The target is 6,7-dimethyl-8-ribityllumazine synthase from an unclassified Candidatus Pelagibacter.

Target sequence: MKKNCLIVISNFYQVISNNLLKGTIKILNDNKIKYDLRIVDGCFEIPQLVNILLKRKKYSFCVVLGCIIKGQTPHFSLLSKTVINEIMQISVKYSCPIGYGIISCINKKQAIIRSSGKKNKGAEATKAAISILKNI

Starting minibinder: DEADEAFEILVRQGRTAAFSPGQLARWERLRREFREAKAAGDSPALQARKDQIVDEMFDLHDEVLREAAQ

Backbone model:
């Protein structure tokens, strides 16, 4: 099977989302992996869209990207926990590795740092997903 | 210092942003004010001021990118 990636990204925080995406795309390009890109407004919508898209098309793996900032997003702790739990369940349901690049941050400083340079969580999540794929 | 690290990232990213003249004036003012706060010391009040400036720079850069995406 030809390797391909599904990227689902929340663009609620444009500067953070662009940074995370740049990190992911660099890793995919370095590994010569083609991708589909889908954008949602908020992180709460990511699991539902991933489930719909994985039902319709086979992907080698998926990467989810986004940012949740305390005090900027209602119910920060609940949203953060809900999204990760749903993504884990979807990964098992479709036997599809999902790189988790949604960062839960206490402030904008943290979000900027964790989406930039060697701390870029998008790049980290993508590498982790590729590593899982190599073991199956 | 996290505020210092975030500031330098924002400055670098802002070099390629498509600021309007008014947005650029705000951006340059925020950069100057951050450097002044950093040079003035490291009291809790100055740290809070640095954090506020980083928040404002983030919001302005995010606004510019949203406009470019429309």
């Amino acid at each position: 099977m030809k390797k391909n990636c599904l990227i689902v990204i929340s663009n609620f925080y444009q500067v953070i989302s662009n940074n995370l995406l740049k990190g992911t795309i660099k890793i995919l390009n370095d590994n010569k992996i083609k991708y589909d890109l889908r954008i949602v407004d908020g992180c709460f919508e990511i699991p539902q869209l991933v489930n719909i898209l994985l039902k319709r098309k086979k992907y080698s793996f998926c990467v989810v990207l986004g940012c949740i900032i305390k005090g900027q997003t209602p119910h920060f702790s609940l949203l953060s926990k809900t999204v990760i739990n749903e993504i884990m369940q979807i990964s098992v349901k479709y036997s599809c590795p999902i790189g988790y690049g949604i960062i839960s941050c206490i402030n904008k400083k943290q979000a900027i740092i964790r989406s930039s340079g060697k701390k870029n969580k998008g790049a980290e999540a993508t590498k982790a997903a590729i590593s899982i794929l190599k073991n199956i | 210092d996290e505020a210092d690290e975030a500031f330098e990232i924002l400055v670098r990213q802002g070099r390629t942003a498509a600021f309007s003249p008014g947005q650029l004036a705000r951006w340059e003012r925020l950069r100057r004010e951050f450097r002044e706060a950093k040079a003035a010391g490291d009291s809790p009040a100055l740290q809070a001021r640095k954090d506020q400036i980083v928040d404002e720079m983030f919001d302005l850069h995010d606004e510019v990118l949203r406009e470019a995406a429309q």

All structures and effects described here are a model's predictions, plausible but untested by experiment.

## Positions 31 and 55

What does R31Q/D55S do to the starting binder? The mutant is predicted to bind more tightly and becomes the baseline, the best design so far, on which new changes are made. In helix 3, D55 rests against the target's K108, whereas the smaller S55 forms a hydrogen bond with it. The binder's A6 and D62 also gain contacts with the target's I112 and V15, respectively. Position 31, in helix 2, has no steady contact either way, so serine is the likelier contributor, although neither change is tried alone.

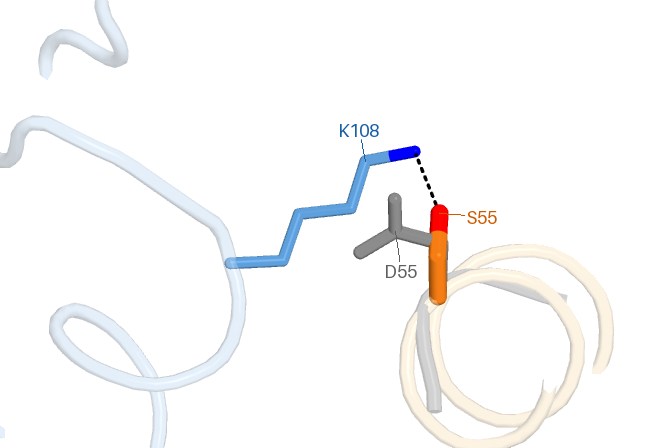
D55S beside the target's K108, with the old side chain in gray, the new one in orange and the target in blue. Dashes in these pictures mark polar contacts in a single prediction; the text goes by what most predictions agree on, which may be fewer bonds.

## Isoleucine at 51

Can helix 3 take D51I? This mutant is far less likely to bind, by the model, and is discarded. D51 lies against the target's K109 and forms a salt bridge with it. Isoleucine is branched and uncharged, so it cannot make that pairing, and the model no longer places the binder with confidence.

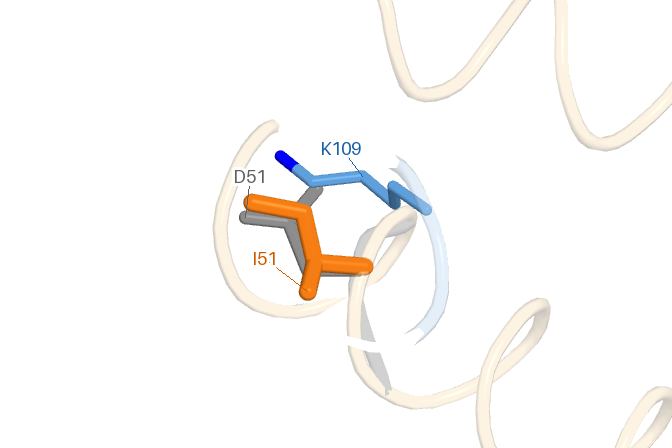
D51I near the target's K109, with the mutant laid onto the baseline pose.

## Leucine at 13

How does Q13L fare in helix 1? It comes out far behind in the prediction. The binder's Q13 makes a hydrogen bond to the target's N19, which leucine, though similar in size, cannot do. No reliable binding arrangement emerges, suggesting that this spot needs a polar group.

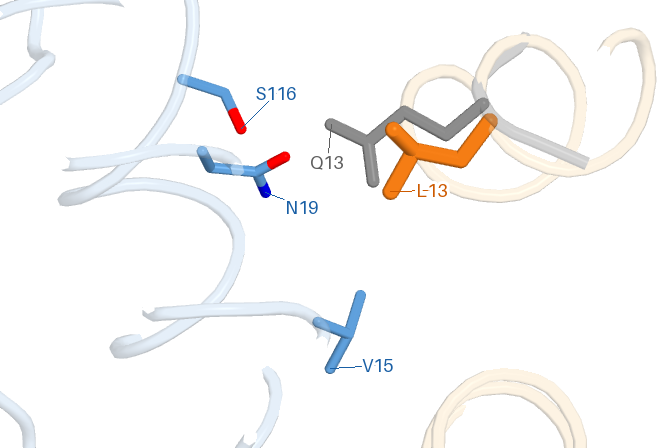
Q13L overlaid on the baseline pose, with the target's V15, N19 and S116.

## Positions 59 and 62

What follows from D59A/D62E, both in helix 3? The result is a much poorer predicted binder. Alanine gives up the salt bridge between D59 and the target's K108. E62 keeps aspartate's hydrogen bonds to the backbone of the target's Q14 and V15, and its longer side chain also rests on Y13 and Q14. The lost charge pair is the more obvious cost, but the two effects cannot be separated.

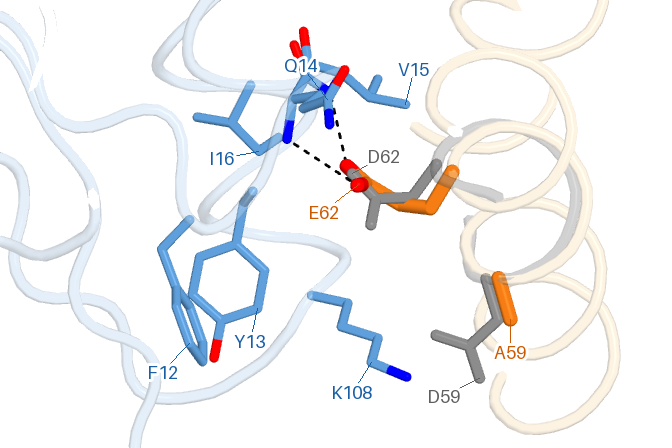
D59A/D62E with the target's F12 through I16 and K108.

## Positions 6 and 51

Does A6L/D51V suit the target? Binding is predicted to be much weaker, and the binder's placement becomes uncertain. In the baseline, A6 of helix 1 sits against the target's K109 and I112, where leucine may be too bulky. Valine also removes the D51 salt bridge to K109, and since D51I alone is so damaging, this change could account for the outcome by itself.

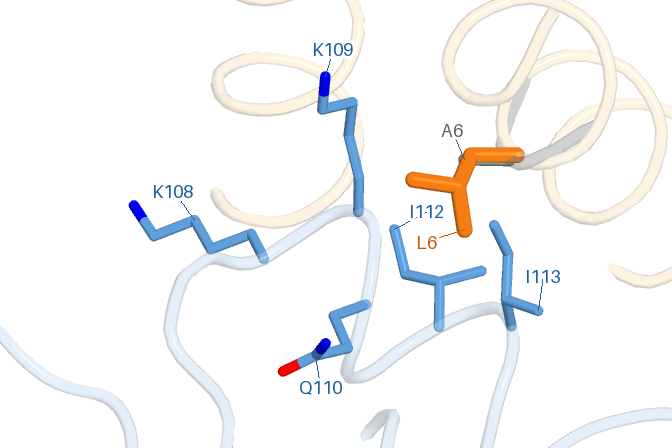
A6L overlaid on the baseline pose, near the target's K108, K109, Q110, I112 and I113.

## Positions 9 and 58

What if one hydrophobic residue shrinks and another grows, as in I9A/F58W? The mutant falls far behind in the prediction, with no dependable pose. The binder's I9 covers the target's I112, I113 and S116, while F58 nestles among Y13, V15, I16, K108 and I112. Alanine may leave a gap and tryptophan may crowd its neighbors; either could be responsible.

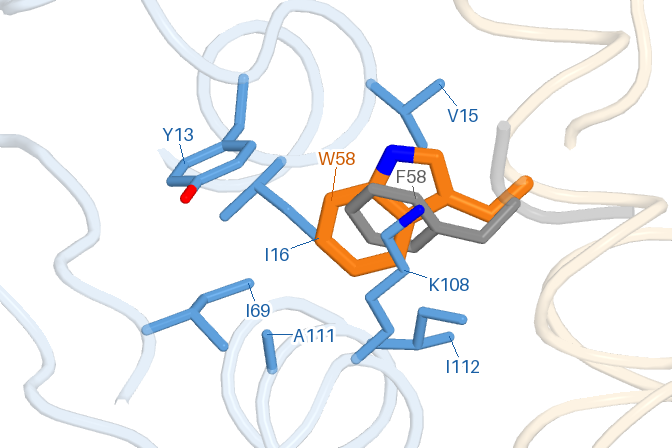
F58W among the target's Y13, V15, I16, I69, K108, A111 and I112.

## Positions 3 and 59

Is A3M/D59G a useful pair? The model makes it far less likely to bind and cannot settle on an arrangement. A3, in helix 1, only grazes the target's K109. Glycine removes the D59 salt bridge to K108 and tends to destabilize helices. Both mutants lacking D59 do badly, which points to that aspartate, though each carries a second change.

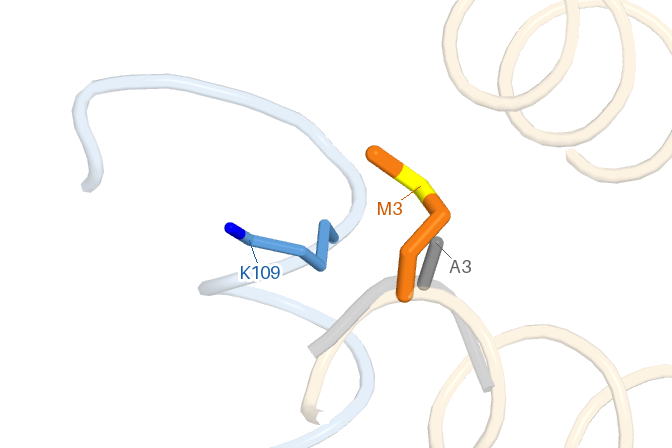
A3M next to the target's K109.

## Tyrosine at 66

How does the binder respond to R66Y, near the end of helix 3? It is predicted to bind much more weakly. R66 donates hydrogen bonds to the backbone of the target's N11 and F12, while tyrosine merely brushes Q14. Arginine's reach and multiple donor groups probably suit this stretch of backbone better than a rigid ring does.

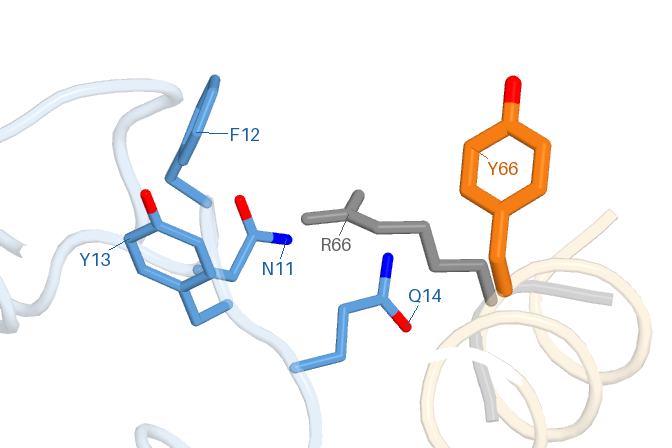
R66Y beside the target's N11, F12, Y13 and Q14.

## Positions 2 and 58

Do the conservative changes E2D/F58Y matter? They give a poorer predicted binder. D2 touches the target's K109 and I113 just as E2 does. Y58 keeps most of phenylalanine's contacts but loses the target's Y13, and the binder's D62 loses both its packing and its backbone hydrogen bond with V15. The added hydroxyl may disturb a snug, largely nonpolar site, though D2 cannot be cleared.

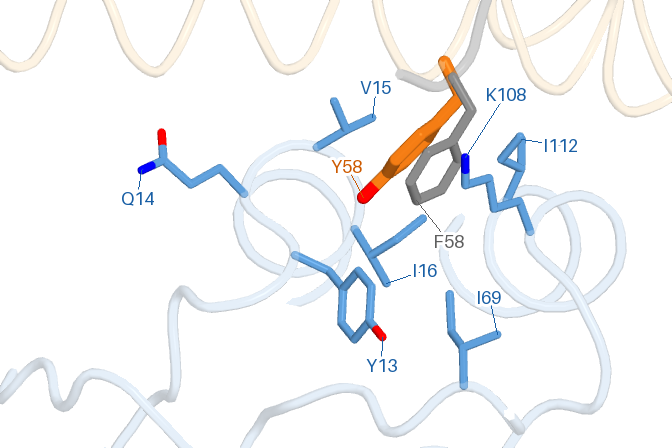
F58Y with the target's Y13 through I16, I69, K108 and I112.

## Positions 3 and 66

Where does A3G/R66E land? It lands far behind the baseline in the prediction. Glycine, like alanine, scarcely reaches the target's K109. Glutamate cannot donate arginine's hydrogen bonds to the N11 and F12 backbone and makes only a glancing contact with Q14. As with R66Y, losing those bonds is a plausible cause, and glycine may also loosen helix 1.

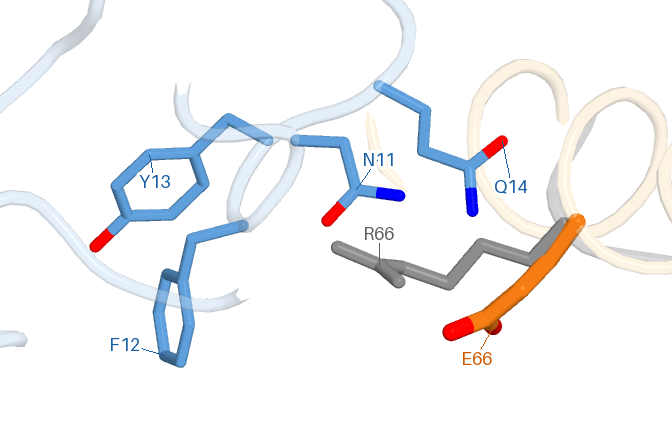
R66E beside the target's N11, F12, Y13 and Q14.

## Glutamate at 51

What happens with D51E, which keeps the negative charge? Predicted binding is much weaker. E51 still lies against the target's K109 and still forms the salt bridge, so the contacts do not explain the drop. Together with the isoleucine and valine mutants, this suggests that the position needs aspartate's short reach as well as its charge.

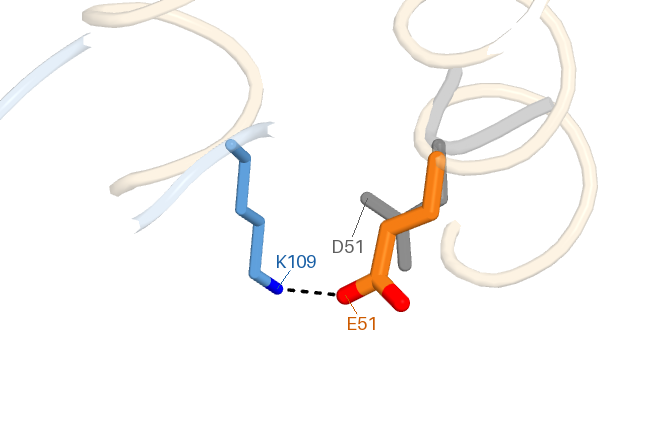
D51E next to the target's K109.

## Positions 10 and 58

What is the effect of L10D/F58Y? The mutant is far less likely to bind, by the model, which finds no convincing pose. L10, in helix 1, packs against the target's I112, and aspartate would put a charge beside that nonpolar side chain. F58Y does less harm when paired with E2D, so L10D probably adds damage of its own.

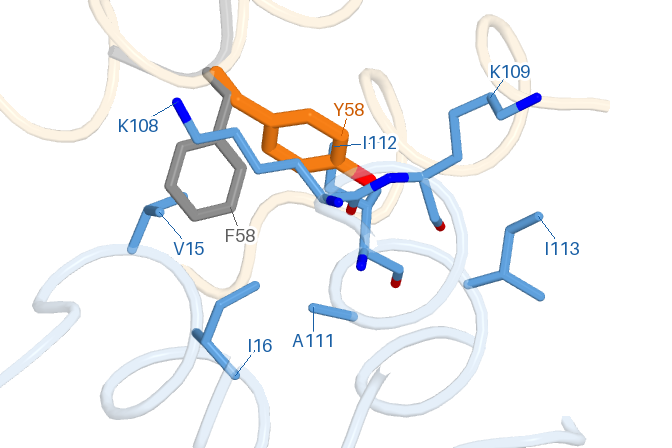
F58Y overlaid on the baseline pose, with the target's V15, I16, K108, K109, A111, I112 and I113.

## Glutamine at 10

And L10Q, a polar but uncharged change made alone? This too is a much poorer predicted binder. Q10 has no lasting contact with the target, and the binder shifts, losing the S55 hydrogen bond to K108 and the D62 packing against V15. Leucine's hydrophobic contact with the target's I112 appears to help hold the whole binder in position.

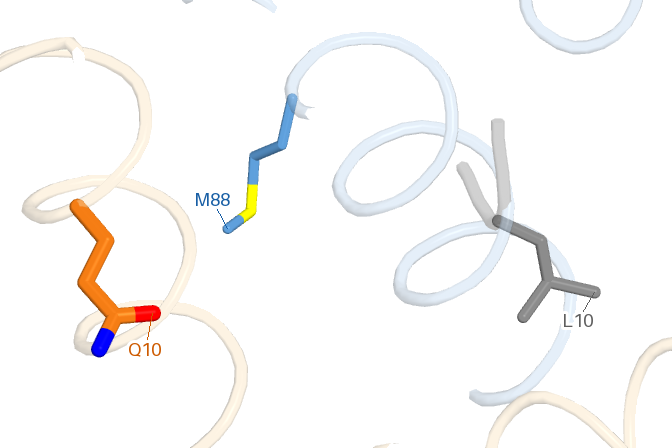
L10Q and the target's M88, with the old binder laid onto the new pose.

## Leucine at 61

What does H61L bring to helix 3? The mutant comes out ahead in the prediction and becomes the baseline. Both side chains rest on the target's V15, but nonpolar leucine is probably a better partner for valine than polar histidine is. The binder's Q13 also gains a hydrogen bond to the V15 backbone.

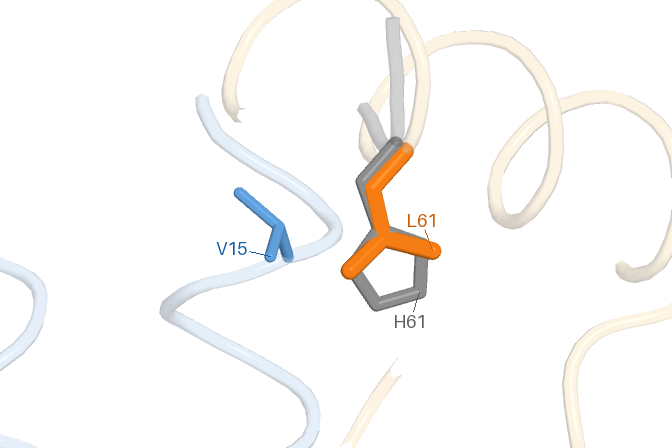
H61L against the target's V15.

## Positions 2 and 9

How does E2T/I9M in helix 1 compare with this baseline? It is predicted to bind more weakly. T2 trades glutamate's contact with the target's I113 for packing and a hydrogen bond with K109, and M9 touches the same I112, I113 and S116 as isoleucine. In helix 3, V54 gains a contact with K109, but S55 loses its hydrogen bond to K108. That loss or methionine's flexibility might outweigh the new contacts.

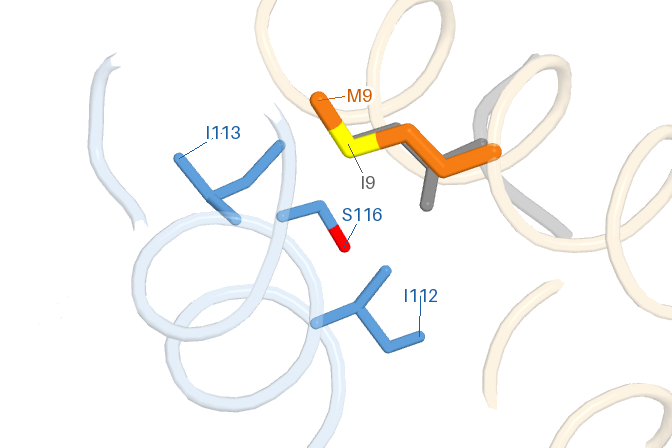
I9M with the target's I112, I113 and S116.

## Positions 3 and 61

What comes of A3L/L61M? By the model, the mutant is less likely to bind. M61 stays on the target's V15. L3 now presses against the target's K109, as does E2, while the binder's D51 loses both its packing and its salt bridge with that lysine. The bulkier residue at position 3 may be displacing K109 from a more valuable partner, though methionine could also contribute.

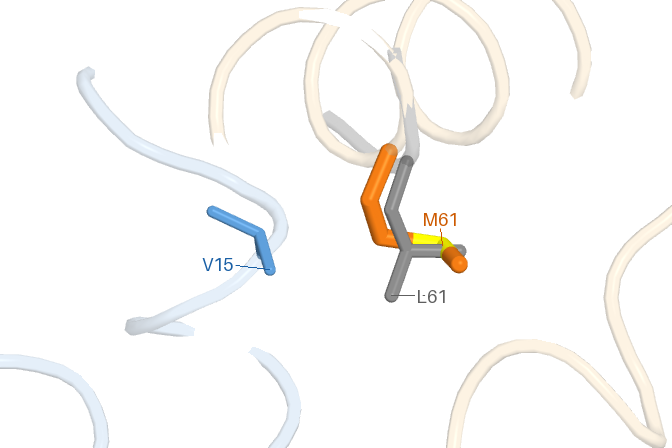
L61M against the target's V15.

## Positions 47 and 63

Does Q47E/E63R in helix 3 make a difference? It is a better predicted binder and becomes the baseline. Q47 only skims the target's K109, and neither E47 nor either residue at position 63 has a steady target contact. Direct contacts therefore do not explain the gain. Longer-range electrostatics or a more stable helix could be involved.

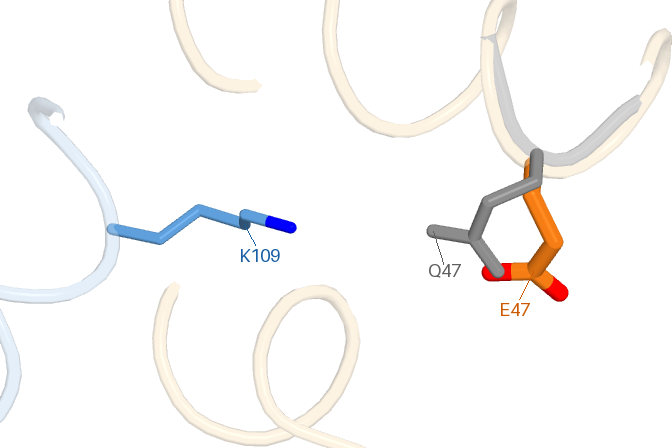
Q47E and the target's K109.

## Positions 2 and 3

What about E2R/A3G at the start of helix 1? The mutant comes out behind in the prediction. R2 keeps the contact with the target's I113 but brings a positive charge close to K119, which should repel it. G3 still hardly touches K109 and may weaken the helix. The binder's D62 gains a contact with Q14, apparently too little to compensate.

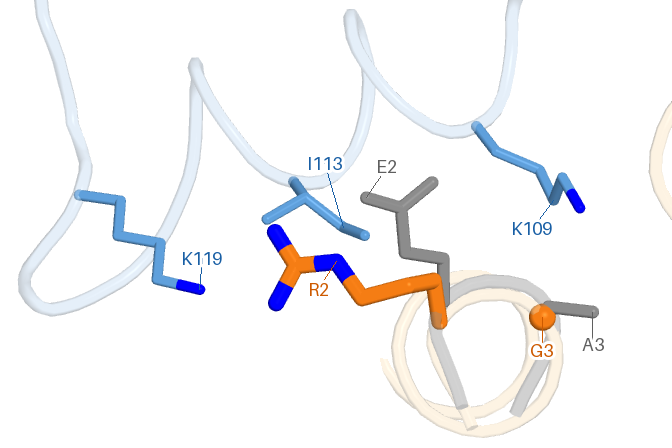
E2R/A3G with the target's K109, I113 and K119.

## What the predictions favor

The best design carries R31Q/Q47E/D55S/H61L/E63R. It is predicted to bind much more tightly than the starting binder, and its interface is modelled with confidence.

Final sequence: DEADEAFEILVRQGRTAAFSPGQLARWERLQREFREAKAAGDSPALEARKDQIVSEMFDLLDRVLREAAQ

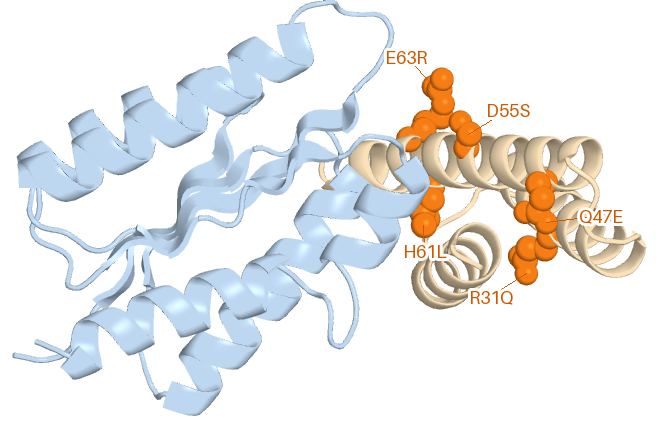
The final complex, with the target in pale blue, the binder in pale orange and the side chains that differ from the start as orange spheres.

The predictions favor a hydrophobic center built from helices 1 and 3. The binder's A6, I9, L10 and F58 gather around the target's I112, while F58, L61 and L65 cover V15. Leucine is preferred to histidine at 61, and no tested replacement at 6, 9, 10 or 58 appears in a mutant that comes out ahead.

Around that center, the model favors well-placed polar groups. The binder's D51, D59 and E5 pair with the target's K109, K108 and K119, respectively, and S55 forms a hydrogen bond with K108. The binder's Q13 bonds to N19 and the V15 backbone, and D62 to the backbone of Q14 and V15. R66 also seems worth keeping, since both mutants that replace it fall far behind, although it has no steady contact in the final complex.

The predictions argue most clearly against a polar residue at binder position 10, leucine at 13, tyrosine at 66 and replacing D51, even with glutamate. The paired changes add more tentative warnings against removing D59, enlarging F58, adding bulk at position 3 and placing a positive charge near the target's K119.